# Antibody Fv variants against a Bacteroides RelE/StbE family addiction module toxin

Target toxin: MKLKWLPIATIHADNCYEFLAQKDKKDALSIYRKMTEGAAFLAKNPYGGPLESSLEDQVEVYRSLVVHNYKLIYRVLEETQTVEIAAVWDVRRNPQTLSV

Starting Fv (heavy chain H: and light chain L:, each numbered sequentially): VH: QVQLVESGGGVVRPGRSLRLSCAASGFKVSNRDMNWVRQAPGKGLEWVAYINFDDGDTYYRDSVKGRFTISRDDSKNTLYLQMNSLRTEDTAVYYCARMLFLFASETEQPQTIDVWGLGTTVTVSS VL: DIVMTQSPLSLSVTPGEPASISCRSSQSLLNSDGINLLDWYLQKPGHSPQLLIYLADNRFSGVPDRFSGSGSGTEYTLKISRVEAEDVGVYYCMQTLQTSLTFGQGTKLEIK

All structures and binding effects were computed rather than measured, and may be in error.

## Design 1: H:K28Q

H:K28Q left computed binding about the same. In CDR-H1, glutamine kept the backbone hydrogen bond to target E18 but lost lysine's packing against target Q22, which therefore seemed dispensable. The starting Fv remained the current lead.

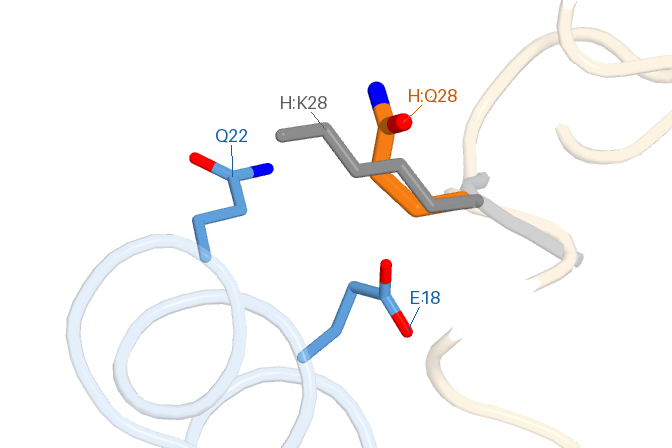
H:K28Q beside target E18 and Q22, with the old side chain gray, the new one orange and target residues blue. In every panel, a dashed line is a polar contact in that particular model; a bond that most other predictions lack is treated as absent in the text.

## Design 2: H:N31Y

With H:N31Y, computed binding went down. This CDR-H1 asparagine had packed against target Y17 and A21 and hydrogen-bonded to target E18. Tyrosine lay against target E18, A21 and Q22 without that bond, suggesting that bulk was a poor substitute for a compact polar contact. Asparagine was retained.

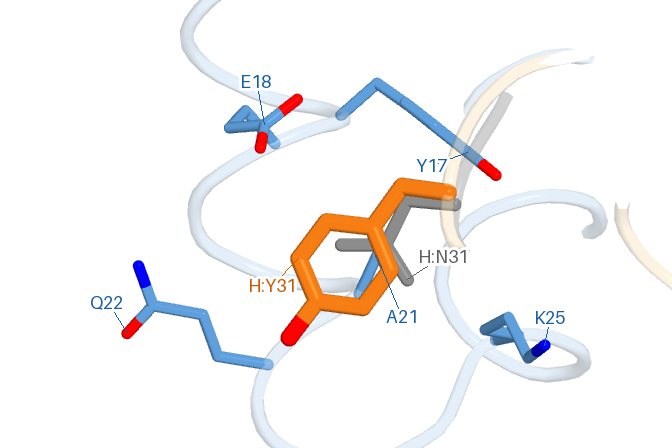
H:N31Y with target Y17, E18, A21, Q22 and K25.

## Design 3: H:E106P

H:E106P was expected to enhance affinity and became the current lead. Proline preserved this CDR-H3 position's packing against target A40 while giving up a salt bridge to target K44. The contacts did not explain the gain, although proline may have favored a suitable loop shape.

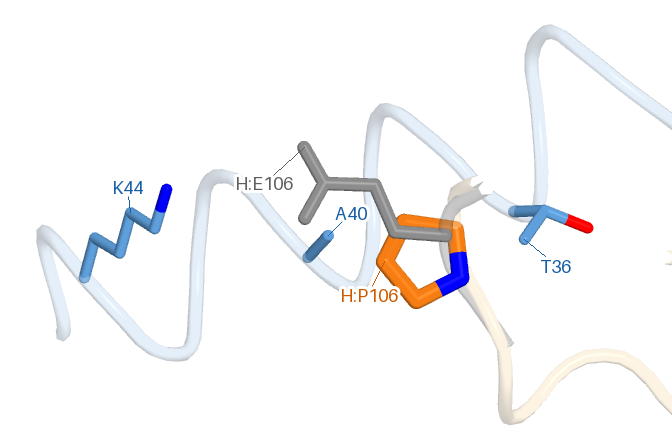
H:E106P with target T36, A40 and K44.

## Design 4: H:A104F

H:A104F made no appreciable difference to computed binding and was not kept. The CDR-H3 alanine had only grazed target L3 and W5. Phenylalanine rested against W5, and H:P106 reached target T36, but this extra packing was apparently insufficient.

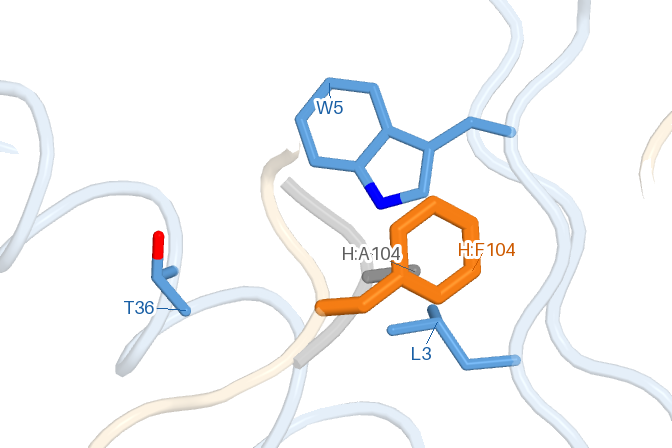
H:A104F with target L3, W5 and T36.

## Design 5: H:N31K

H:N31K sent computed binding sharply down and was discarded. The complex could not be modelled reliably, leaving lysine's contacts unknown. A long, charged side chain plausibly fitted badly where asparagine had nestled against target E18 and A21.

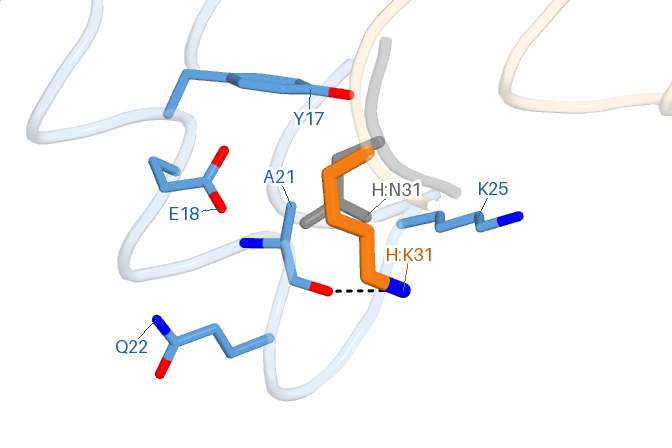
H:N31K with target Y17, E18, A21, Q22 and K25.

## Design 6: H:F103P

Computed binding went up with H:F103P, which joined H:E106P in the current lead. In CDR-H3, phenylalanine had contacted target W5, A13, D14, Y32 and M35. Proline packed only against target W5 and T10, retaining the backbone hydrogen bond to W5. Elsewhere, H:D54 gained a salt bridge to target K26, and H:F101 a backbone hydrogen bond to target Y32. The small, rigid ring may have let the surrounding loops seat better.

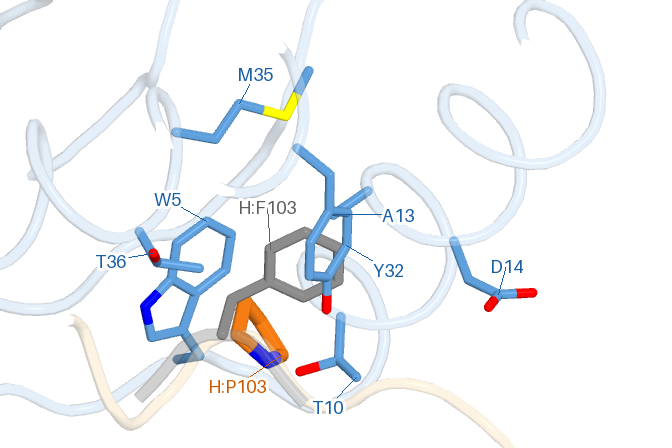
H:F103P with target W5, T10, A13, D14, Y32 and M35.

## Design 7: H:A104Y/H:P106Y

H:A104Y/H:P106Y was expected to enhance affinity, and both mutations entered the current lead alongside H:F103P. Unlike alanine, H:Y104 packed against target strand residues L3 and W5 and hydrogen-bonded to the W5 backbone. H:Y106 extended proline's contact with target A40 to E37 on the same helix. Tyrosine's broad ring and capacity for hydrogen bonding probably suited these surfaces, though the pair did not separate the two contributions.

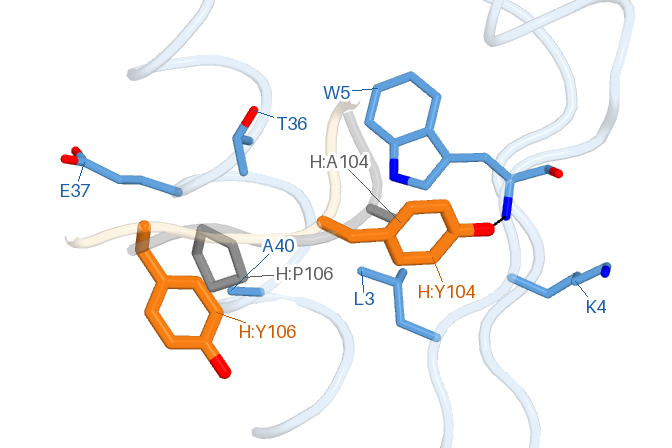
H:A104Y/H:P106Y with target L3, K4, W5, T36, E37 and A40.

## Design 8: H:L102V

After H:L102V, computed binding was essentially unchanged, and leucine stayed. Both side chains merely brushed target Y32 from CDR-H3. New contacts from H:E108 and H:Q109 to target R33 may have offset the lost backbone hydrogen bond between H:P103 and target W5.

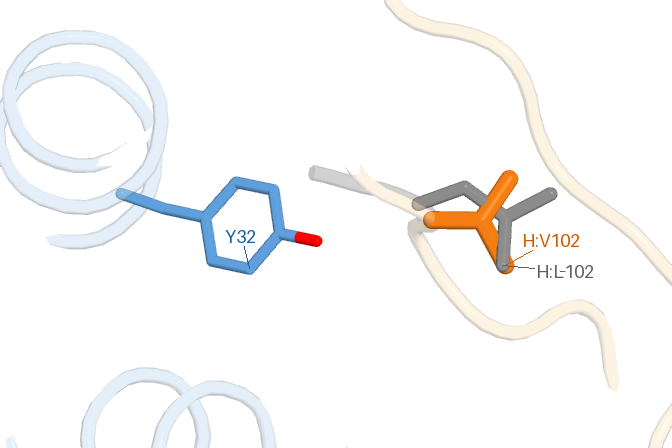
H:L102V beside target Y32.

## Design 9: H:Q109L/L:S61I

H:Q109L/L:S61I was predicted to leave affinity much as it was, and neither mutation was adopted. In CDR-H3, leucine still met target L29 and Y32 but replaced the hydrogen bond to target R33 with packing. In CDR-L2, isoleucine lay against target P7, I8 and I11, a patch serine had scarcely reached. Added hydrophobic contact thus brought no evident net benefit.

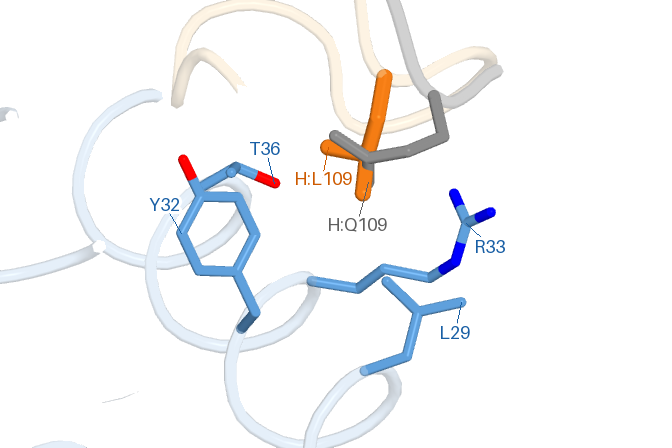
H:Q109L with target L29, Y32, R33 and T36.

## Design 10: H:R32Y/H:Q109D

H:R32Y/H:Q109D was expected to reduce affinity greatly and was dropped. In CDR-H1, arginine's salt bridges to target D14 and E18 became hydrogen bonds from tyrosine. H:D109 formed a salt bridge to target R33 but lacked glutamine's packing against target L29 and Y32. Removing a positive charge from the acidic patch was a plausible cause, although neither mutation was tested alone.

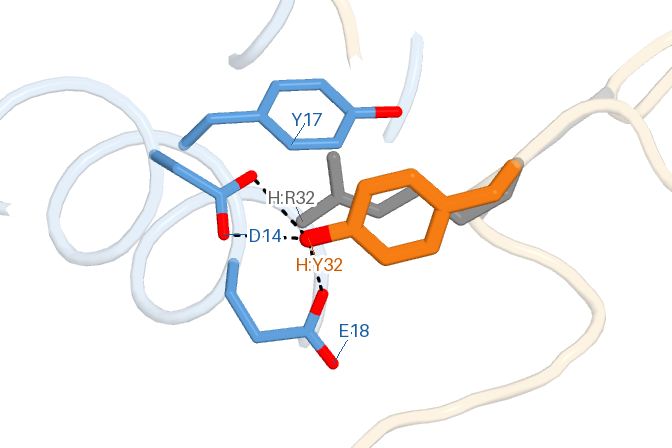
H:R32Y with target D14, Y17 and E18.

## Design 11: H:F101V

H:F101V brought computed binding down, so phenylalanine was retained. Its ring had reached from CDR-H3 to target Y17, L29 and Y32, whereas valine kept only the packing and backbone hydrogen bond with Y32. Valine appeared too short to span this hydrophobic patch.

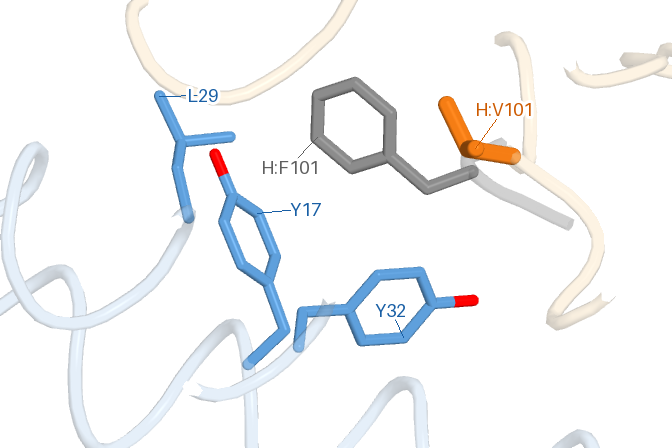
H:F101V with target Y17, L29 and Y32.

## Design 12: H:Y104G

With H:Y104G, computed binding went down, and the current lead stood. Glycine lost the packing against target L3 and W5 and the hydrogen bond to the W5 backbone. Neighboring H:P103 also lost its bond to W5. Tyrosine therefore seemed to anchor the loop to the target strand, although glycine's flexibility could have added to the loss.

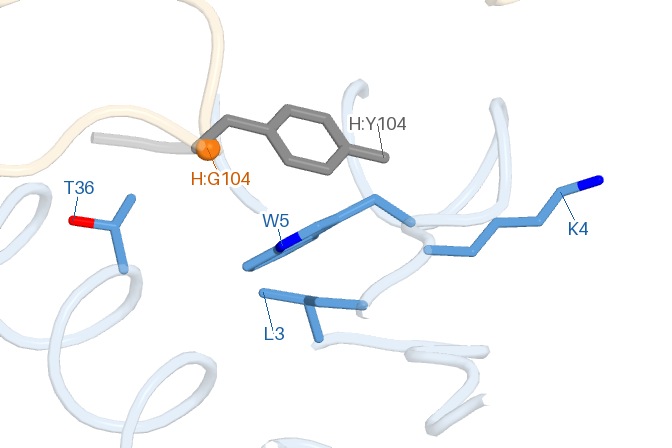
H:Y104G with target L3, K4, W5 and T36.

## Design 13: H:N31S/H:F53K

The H:N31S/H:F53K pair was expected to reduce affinity and was set aside. Serine preserved asparagine's hydrogen bonds but not its packing against target E18 and A21. In CDR-H2, lysine kept the backbone hydrogen bond to target K25 but lost phenylalanine's packing against target K25 and L29. Either loss, or the added positive charge near K25, could have been responsible.

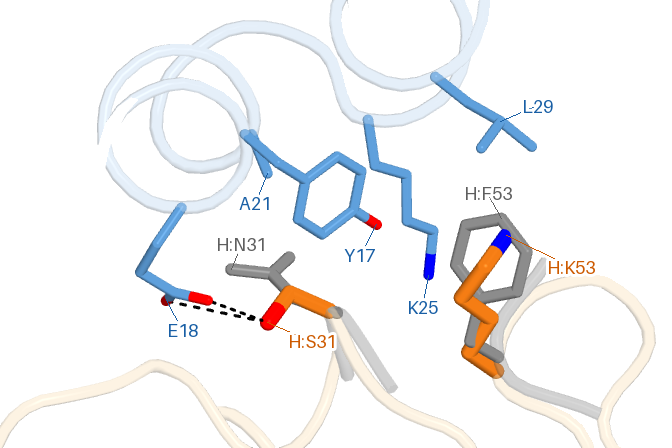
H:N31S/H:F53K with target Y17, E18, A21, K25 and L29.

## Design 14: H:F53E/H:R98N

For H:F53E/H:R98N, computed binding went down steeply, and the pair was rejected. No dependable bound structure emerged, so the new contacts were unknown. The mutations removed both the ring against target K25 and L29 and the CDR-H3 arginine paired with target D14, and their effects could not be separated.

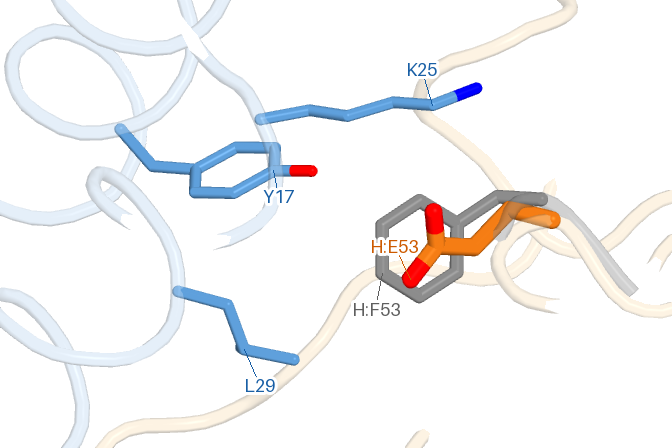
H:F53E, superimposed on the earlier design's pose, with target Y17, K25 and L29.

## Design 15: H:L102I

H:L102I was expected to reduce affinity and was not carried forward. Isoleucine, like leucine, hardly met target Y32, so direct contacts offered no explanation. The effect may have passed through the loop, since H:Q109 lost its packing against target L29 and its hydrogen bond to target R33.

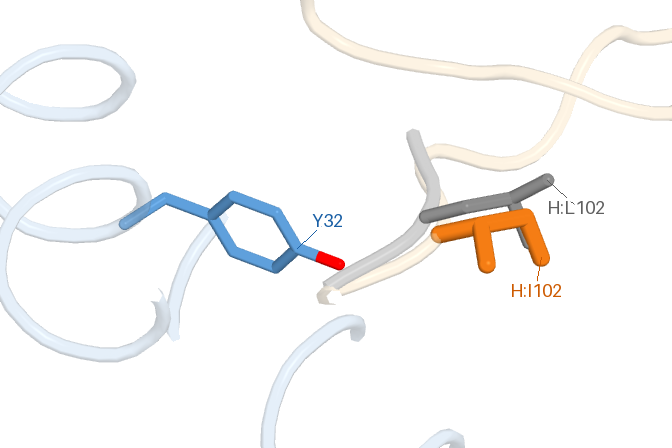
H:L102I beside target Y32.

## Design 16: H:F53Y

H:F53Y held computed binding roughly level and did not displace the current lead. Tyrosine maintained the packing and backbone hydrogen bond with target K25 but no longer rested on target L29, suggesting that the latter contact mattered little at this position.

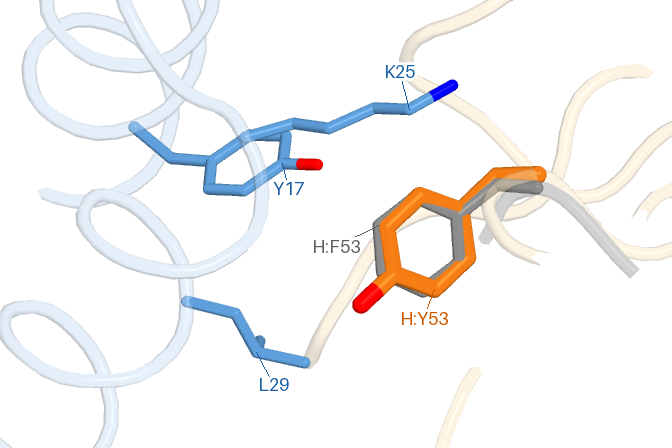
H:F53Y with target Y17, K25 and L29.

## Design 17: H:F53Y/H:Y104V

With H:F53Y/H:Y104V, computed binding went down, and neither mutation was kept. H:Y53 again contacted only target K25. Valine lost tyrosine's packing and hydrogen bond at the target strand, and H:P103 lost its backbone bond to target W5. Because H:F53Y alone had been neutral, H:Y104V was the likelier cause, consistent with H:Y104G.

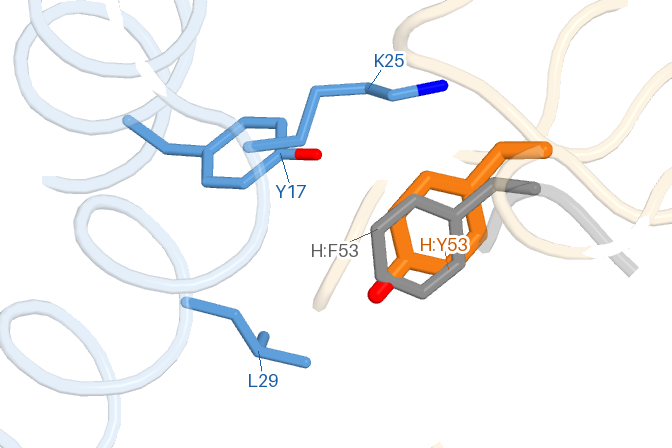
H:F53Y with target Y17, K25 and L29.

## Design 18: H:R98K/H:P103W

H:R98K/H:P103W was expected to reduce affinity severely, leaving the current lead in place. Despite its charge, lysine did not reproduce arginine's salt bridge to target D14. Tryptophan spread beyond target W5 to A13, D14, Y17, Y32, M35 and T36, while H:F101 lost its packing against target L29 and its backbone bond to target Y32. The missing salt bridge, crowding by the large ring, or both may have outweighed the added contact.

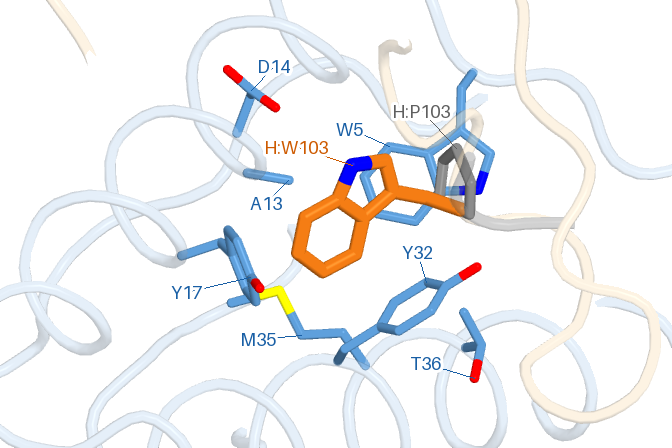
H:P103W with target W5, A13, D14, Y17, Y32, M35 and T36.

## Final design: H:F103P/H:A104Y/H:E106Y

Design 7 ranked best overall, with computed binding far above that of the starting Fv and a confidently predicted interface.

Final Fv: VH: QVQLVESGGGVVRPGRSLRLSCAASGFKVSNRDMNWVRQAPGKGLEWVAYINFDDGDTYYRDSVKGRFTISRDDSKNTLYLQMNSLRTEDTAVYYCARMLFLPYSYTEQPQTIDVWGLGTTVTVSS VL: DIVMTQSPLSLSVTPGEPASISCRSSQSLLNSDGINLLDWYLQKPGHSPQLLIYLADNRFSGVPDRFSGSGSGTEYTLKISRVEAEDVGVYYCMQTLQTSLTFGQGTKLEIK

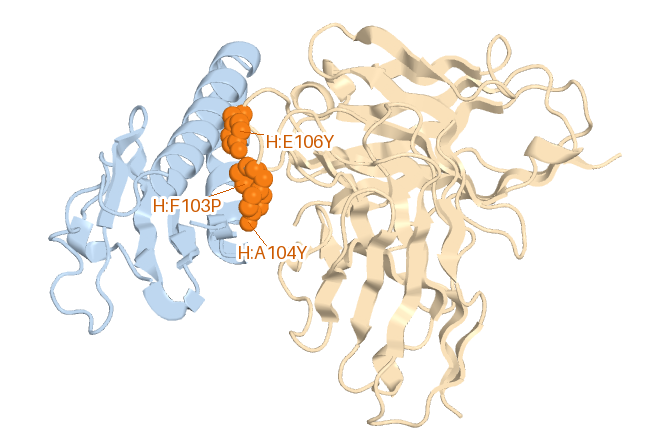
The final complex, with the target pale blue, the binder pale orange and side chains differing from the start as orange spheres.

## What the predictions favored

At the target's acidic D14 and E18, the predictions favored arginines at H:32 and H:98, although these were only replaced in double mutants. Beside them, a compact asparagine at H:31 supplied both hydrogen bonding and packing.

The modelled hydrophobic contacts favored rings: phenylalanine at H:101 across target Y17, L29 and Y32, tyrosine at H:104 against target L3 and W5, and either at H:53 along target K25. Proline was preferred to phenylalanine at H:103. At H:106, proline outranked glutamate, and tyrosine belonged to the best combination without being tested alone.

The predictions argued against bulky or long residues at H:31, small ones at H:101 or H:104, and isoleucine at H:102. Extra contact alone did not reliably raise computed binding, and how well the neighboring residues stayed seated appeared to matter as much.